# A nanobody against UDP-3-O-[3-hydroxymyristoyl] glucosamine N-acyltransferase

Our starting design is a nanobody with no reliably modelled position on its target, a segment of UDP-3-O-[3-hydroxymyristoyl] glucosamine N-acyltransferase from Enterobacterales. All structures and binding changes here are computed, and none has been confirmed by measurement.

Target sequence: MPSIRLADLAQQLDAELHGDGDIVITGVASMQSAQTGHITFMVNPKYREHLGLCQASAVVMTQDDLPFAKSAALVVKNPT

Starting nanobody: EVQLVESGGGLVQAGGSLRLSCVASGIDVRLSLVAWYRQPPGNERDWVATIFAPFTDYADSVKGRFTVSRDNAKNTLYLQMNSLEPEDTATYYCWDVTFDIWGQGTLVTVSS

Residues are numbered sequentially along each chain, without an antibody numbering scheme. Every mutation is in the binder, and each variant is built on, and compared with, the best design so far.

## Variant 1

Q: Would F55H+I101L strengthen how the binder grips the target?

A: No, the predicted grip weakens. CDR2 gets a more polar ring and CDR3 a differently branched side chain, but neither design docks convincingly, so contacts cannot tell us why.

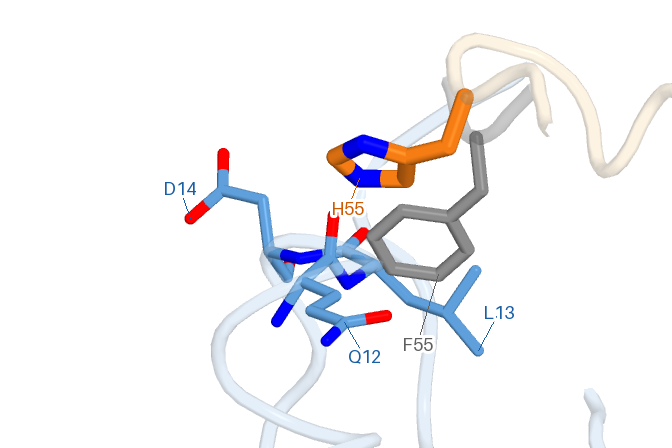
F55H near target Q12, L13 and D14, with the old binder laid onto the new pose (old side chain gray, new orange, target residues blue). These views use one predicted model apiece and draw its polar contacts as dashes; the description keeps to bonds found in a majority of the models.

## Variant 2

Q: Does F55S+D57I improve binding to the target?

A: No, it is predicted to be roughly neutral. CDR2 gives up an aromatic ring and trades a charge for a hydrophobic group, and the binder's placement stays uncertain.

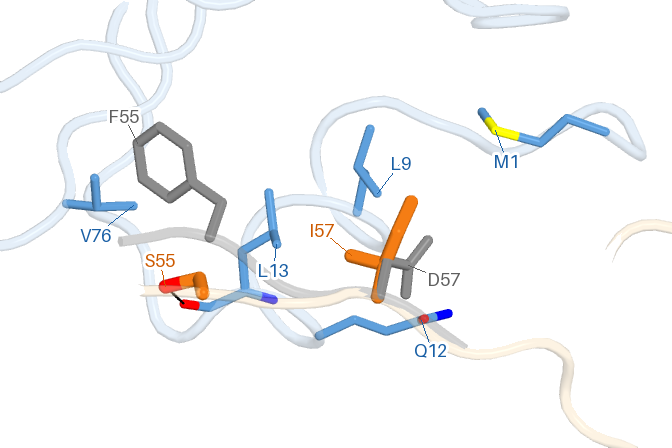
F55S+D57I near target M1, L9, Q12, L13 and V76, with the old binder laid onto the new pose.

## Variant 3

Q: How would you characterise the effect of F99Y+I101T on binding?

A: Neutral: predicted binding is essentially unaltered. Both mutations add hydroxyls to CDR3, and there is still no dependable pose in which to seek their partners.

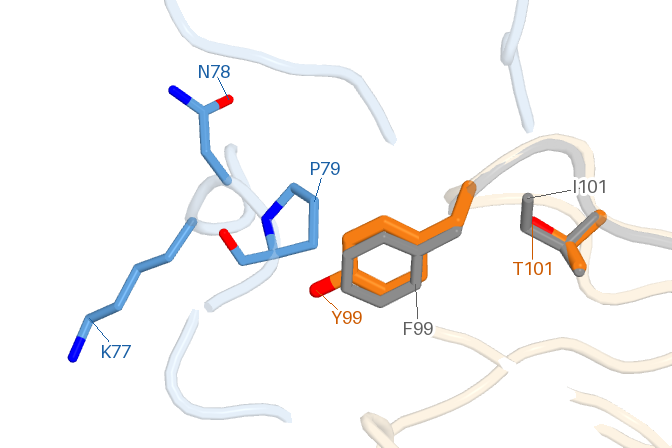
F99Y+I101T near target K77, N78 and P79, with the old binder laid onto the new pose.

## Variant 4

Q: Would T56Q+V97M strengthen the grip?

A: No, computed binding stays roughly where it was. Longer, more flexible side chains in CDR2 and CDR3 leave the docking unresolved.

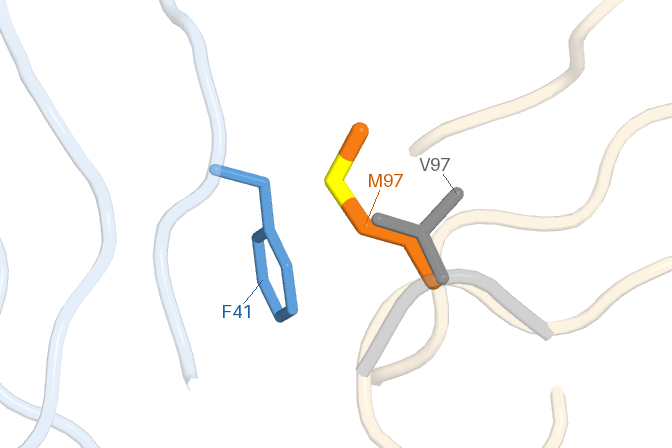
V97M near target F41, with the old binder laid onto the new pose.

## Variant 5

Q: Does L33Y+F55H improve binding?

A: No, it makes predicted binding worse. Here a bulky ring enters CDR1. Both variants containing F55H have lost ground, but with a second mutation in each and no trustworthy pose, we cannot pin that on histidine.

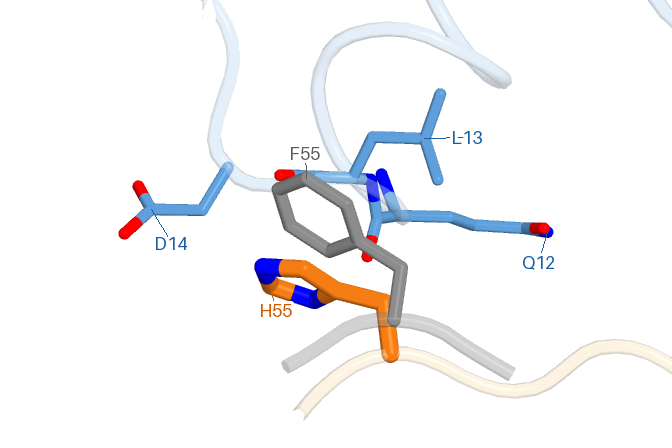
F55H near target Q12, L13 and D14, with the old binder laid onto the new pose.

## Variant 6

Q: How would you characterise the effect of F55V+I101M?

A: Unfavourable: modelled binding suffers. Both positions stay hydrophobic while changing shape, and no credible interface emerges to explain the loss. We still hold the starting design.

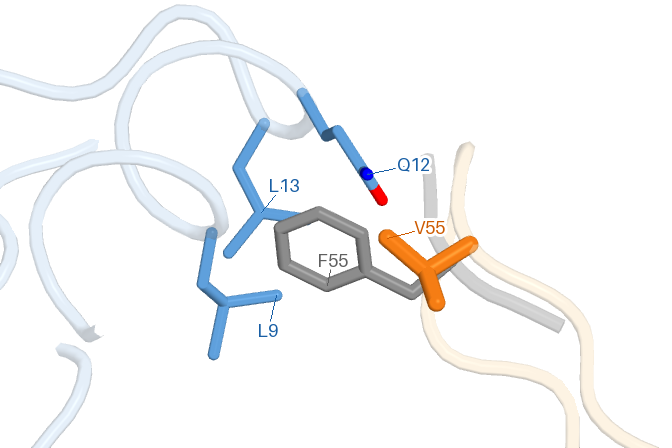
F55V near target L9, Q12 and L13, with the old binder laid onto the new pose.

## Variant 7

Q: Would L33M+F52L strengthen the grip?

A: Yes, it greatly strengthens predicted binding, and the binder now has a well-defined position. In CDR1, M33 lies against target F41 and V60, both on strands. In CDR2, L52 meets the target's helical L9 and L13.

Aliphatic side chains plausibly suit this hydrophobic surface, and leucine may fit where the larger ring did not, though the two mutations share the credit. This becomes the best design so far.

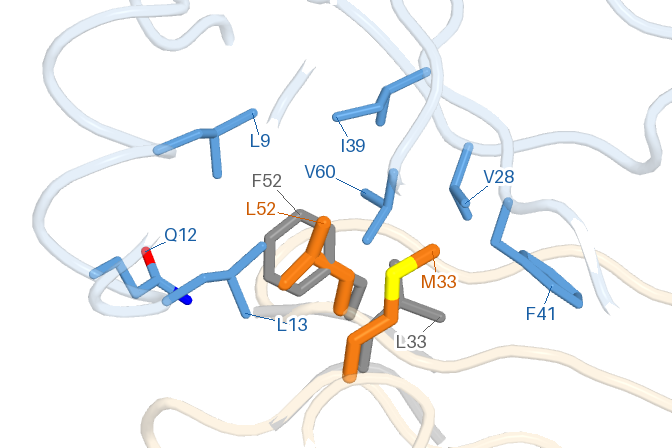
F52L+L33M among target L9, Q12, L13, V28, I39, F41 and V60.

## Variant 8

Q: Does T50V+P54I improve binding?

A: No, the prediction is roughly neutral. In CDR2, V50 keeps threonine's contact with target F41 and adds V28, while I54 keeps target P2 but loses I4. The binder's backbone hydrogen bond to target Q12 moves from A53 to R30. Gains and losses seem to cancel.

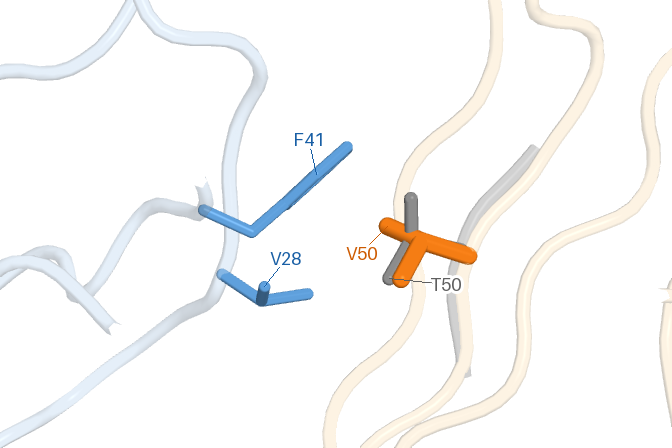
T50V beside target V28 and F41.

## Variant 9

Q: How would you characterise the effect of L31F+P54S?

A: Strongly unfavourable: predicted binding suffers badly. Position 31 in CDR1 moves from target Q12 to L13, and S54 gives up proline's packing against target P2 and I4 for hydrogen bonds to Q12.

The whole binder shifts, separating its M33 from target V60 and its T50 from target F41. The new hydrogen bonds apparently cannot repay the lost hydrophobic packing.

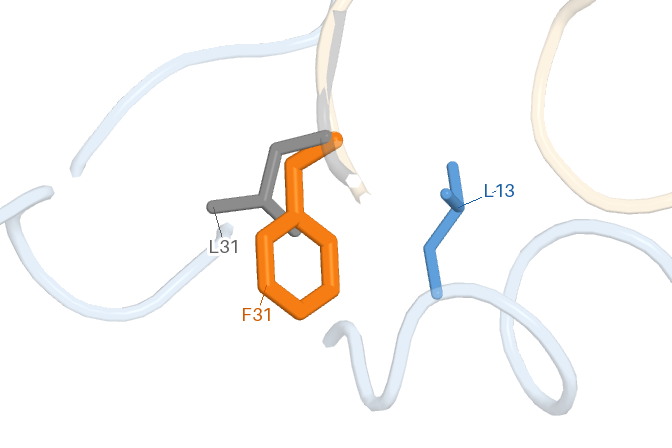
L31F beside target L13, with the old binder laid onto the new pose.

## Variant 10

Q: Would D57E+F99V strengthen the grip?

A: No, modelled binding stays about where it was. The longer E57 keeps target V28 but loses A29. Position 99 only grazes the target around P79 with either side chain, which may be why shrinking it is tolerated.

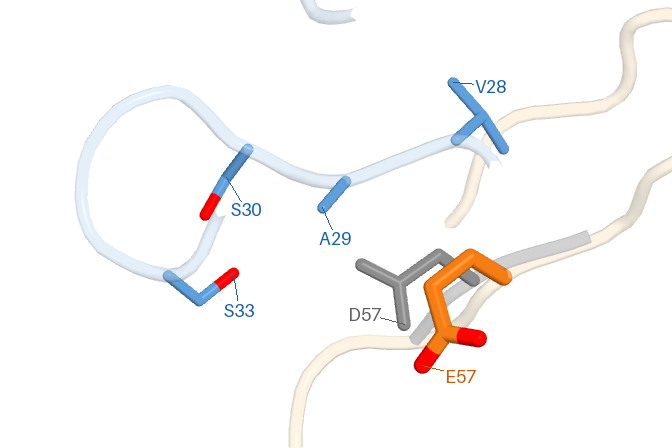
D57E near target V28, A29, S30 and S33.

## Variant 11

Q: Does A53Y+T98I improve binding?

A: Yes, predicted binding improves. In CDR3, I98 keeps threonine's contact with target V76 and also reaches L13, while neighbouring V97 gains target V60. Y53 loses alanine's backbone hydrogen bond to target Q12 and merely brushes I4 and Q12.

Replacing a hydroxyl with hydrocarbon beside a hydrophobic patch is the likelier explanation, but neither mutation is tested alone. Both carry forward into the best design so far.

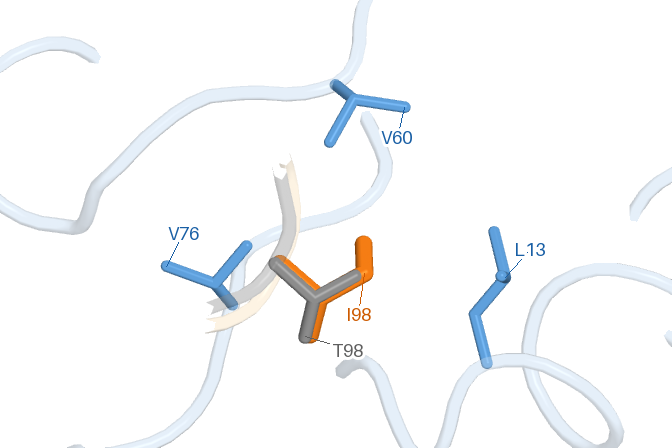
T98I among target L13, V60 and V76.

## Variant 12

Q: How would you characterise the effect of L31S+M33L?

A: Neutral: computed binding is about the same. S31 replaces packing against target Q12 with a hydrogen bond to its backbone. L33 touches target F41 and V60 just as methionine does. Since leucine is the starting residue here, this hints that F52L mattered more in variant 7.

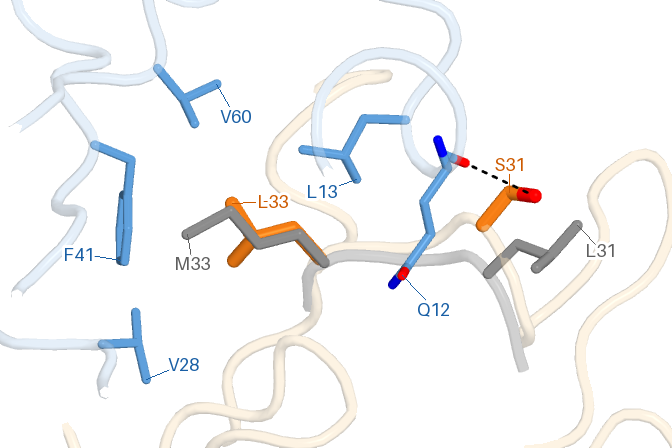
M33L+L31S near target Q12, L13, V28, F41 and V60.

## Variant 13

Q: Would F55L+D57E strengthen the grip?

A: No, the predicted grip weakens sharply. Binder F55 spreads across target P2, I4 and the stretch from I25 to V28; leucine loses P2 and V28. E57 again loses target A29, and binder T50 leaves target F41.

D57E is tolerated in variant 10, which casts suspicion on the smaller side chain at 55, or on this particular pairing.

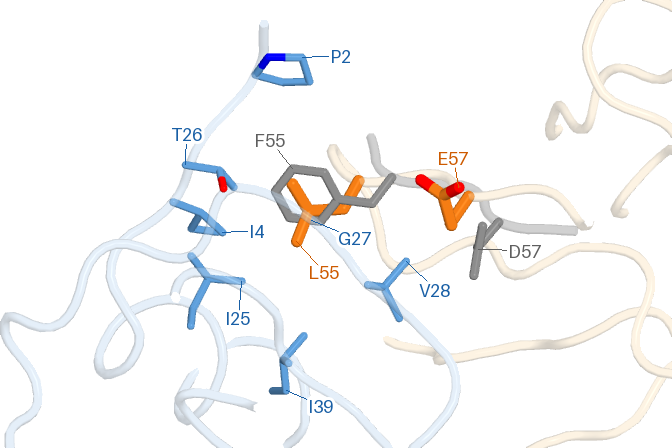
F55L+D57E near target P2, I4, I25, T26, G27, V28 and I39.

## Variant 14

Q: Does L31W+Y53L+F55Y improve binding?

A: No, it makes predicted binding far worse, and the binder no longer has a reliable pose. Tryptophan may crowd the spot beside target Q12, or tyrosine's hydroxyl may sit badly on the surface F55 covered. With three mutations and no usable contacts, these remain guesses.

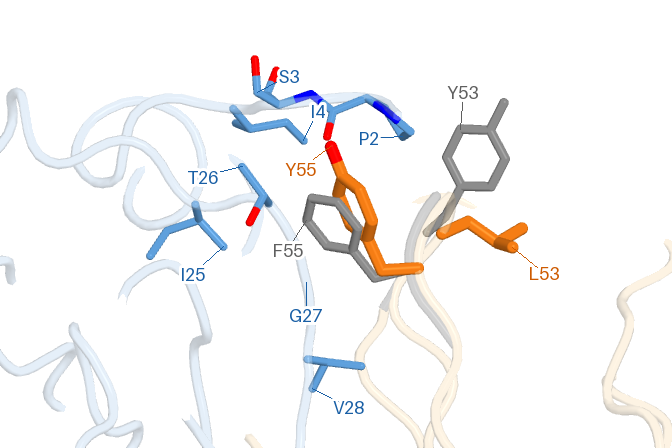
F55Y+Y53L near target P2, S3, I4 and I25 to V28, with the variant laid onto the earlier design's pose.

## Variant 15

Q: How would you characterise the effect of L31F+S32V+F55L?

A: Unfavourable: modelled binding suffers. Despite its size, F31 only skims target Q12 and L13, and V32, like serine, scarcely reaches L13. L55 loses target P2 and I25, and binder T50 again leaves target F41. Every variant with an aromatic residue at 31 has lost ground, suggesting that bulk is unwelcome there.

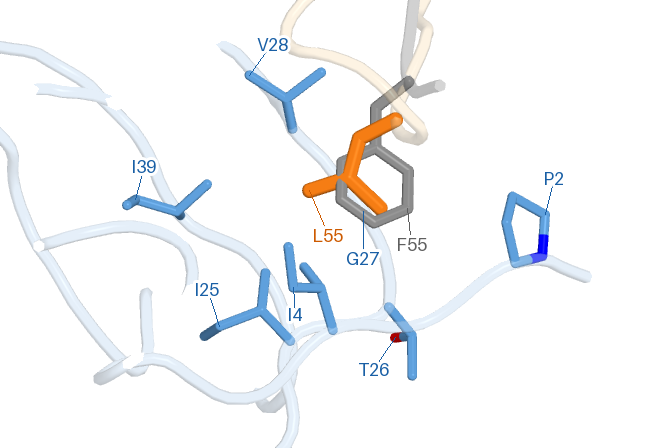
F55L near target P2, I4, I25, T26, G27, V28 and I39.

## Variant 16

Q: Would L31G+M33L+F55L strengthen the grip?

A: Yes, it strengthens predicted binding. G31 only lightly touches target Q12 and L13, and L33 keeps F41 but loses V60. Binder Y53 gains a backbone hydrogen bond to target Q12 and binder P54 gains I4, though both also happen in the much poorer variant 13.

L55 covers target I4, T26, G27 and V28, exactly as in variant 15, so its effect seems to depend on the accompanying mutations. Glycine may give CDR1 room to settle, but the contacts do not clearly explain the gain. All three mutations are kept.

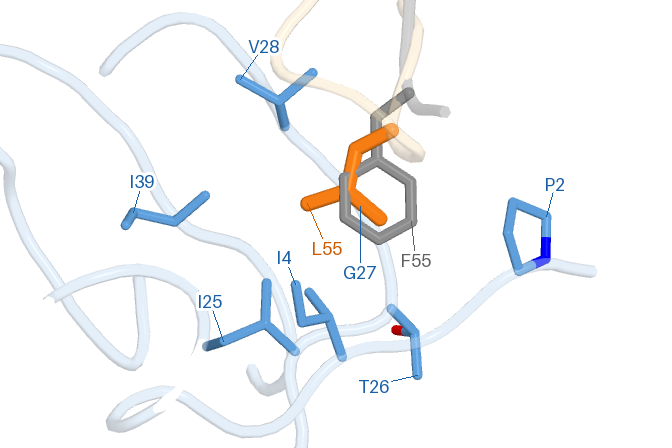
F55L near target P2, I4, I25, T26, G27, V28 and I39.

## What the target wants

Variant 16 is the best overall, with a confidently modelled interface and far better predicted binding than the start. Position 33 is back to leucine, leaving L31G+F52L+A53Y+F55L+T98I.

Final nanobody: EVQLVESGGGLVQAGGSLRLSCVASGIDVRGSLVAWYRQPPGNERDWVATILYPLTDYADSVKGRFTVSRDNAKNTLYLQMNSLEPEDTATYYCWDVIFDIWGQGTLVTVSS

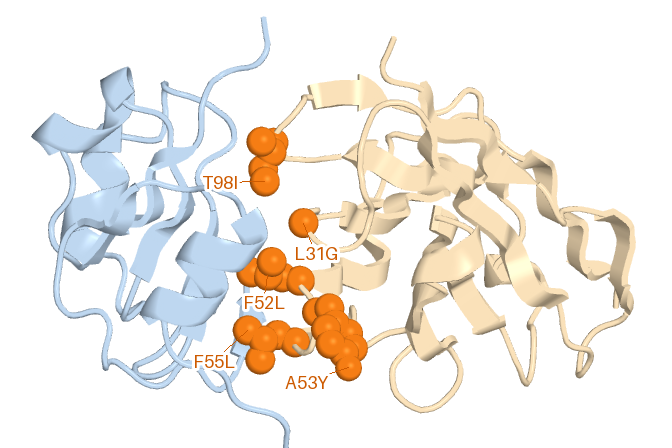
The whole final complex, with the target pale blue, the binder pale orange and side chains that differ from the start as orange spheres.

The predictions favour a mostly hydrophobic interface led by CDR2. They favour leucine at binder position 52 against the target's helical L9 and L13, proline or isoleucine at 54 by target P2, and phenylalanine or, in the right company, leucine at 55 across target I4 and T26 to V28. Binder T50 and D57 also rest on target V28, while Y53 hydrogen bonds to target Q12 through its backbone.

Against target F41, they favour leucine or methionine at binder position 33, supported by V97. The rest of CDR3 extends the hydrophobic cover, with I98 on target V76, W95 on V43 and the more replaceable F99 on P79.

At binder position 31, they favour glycine and tolerate serine or leucine. They argue against an aromatic residue there, against pairing F55L with D57E, and against trading packing at 54 for hydrogen bonds. Because every variant combines mutations, each of these preferences remains an inference.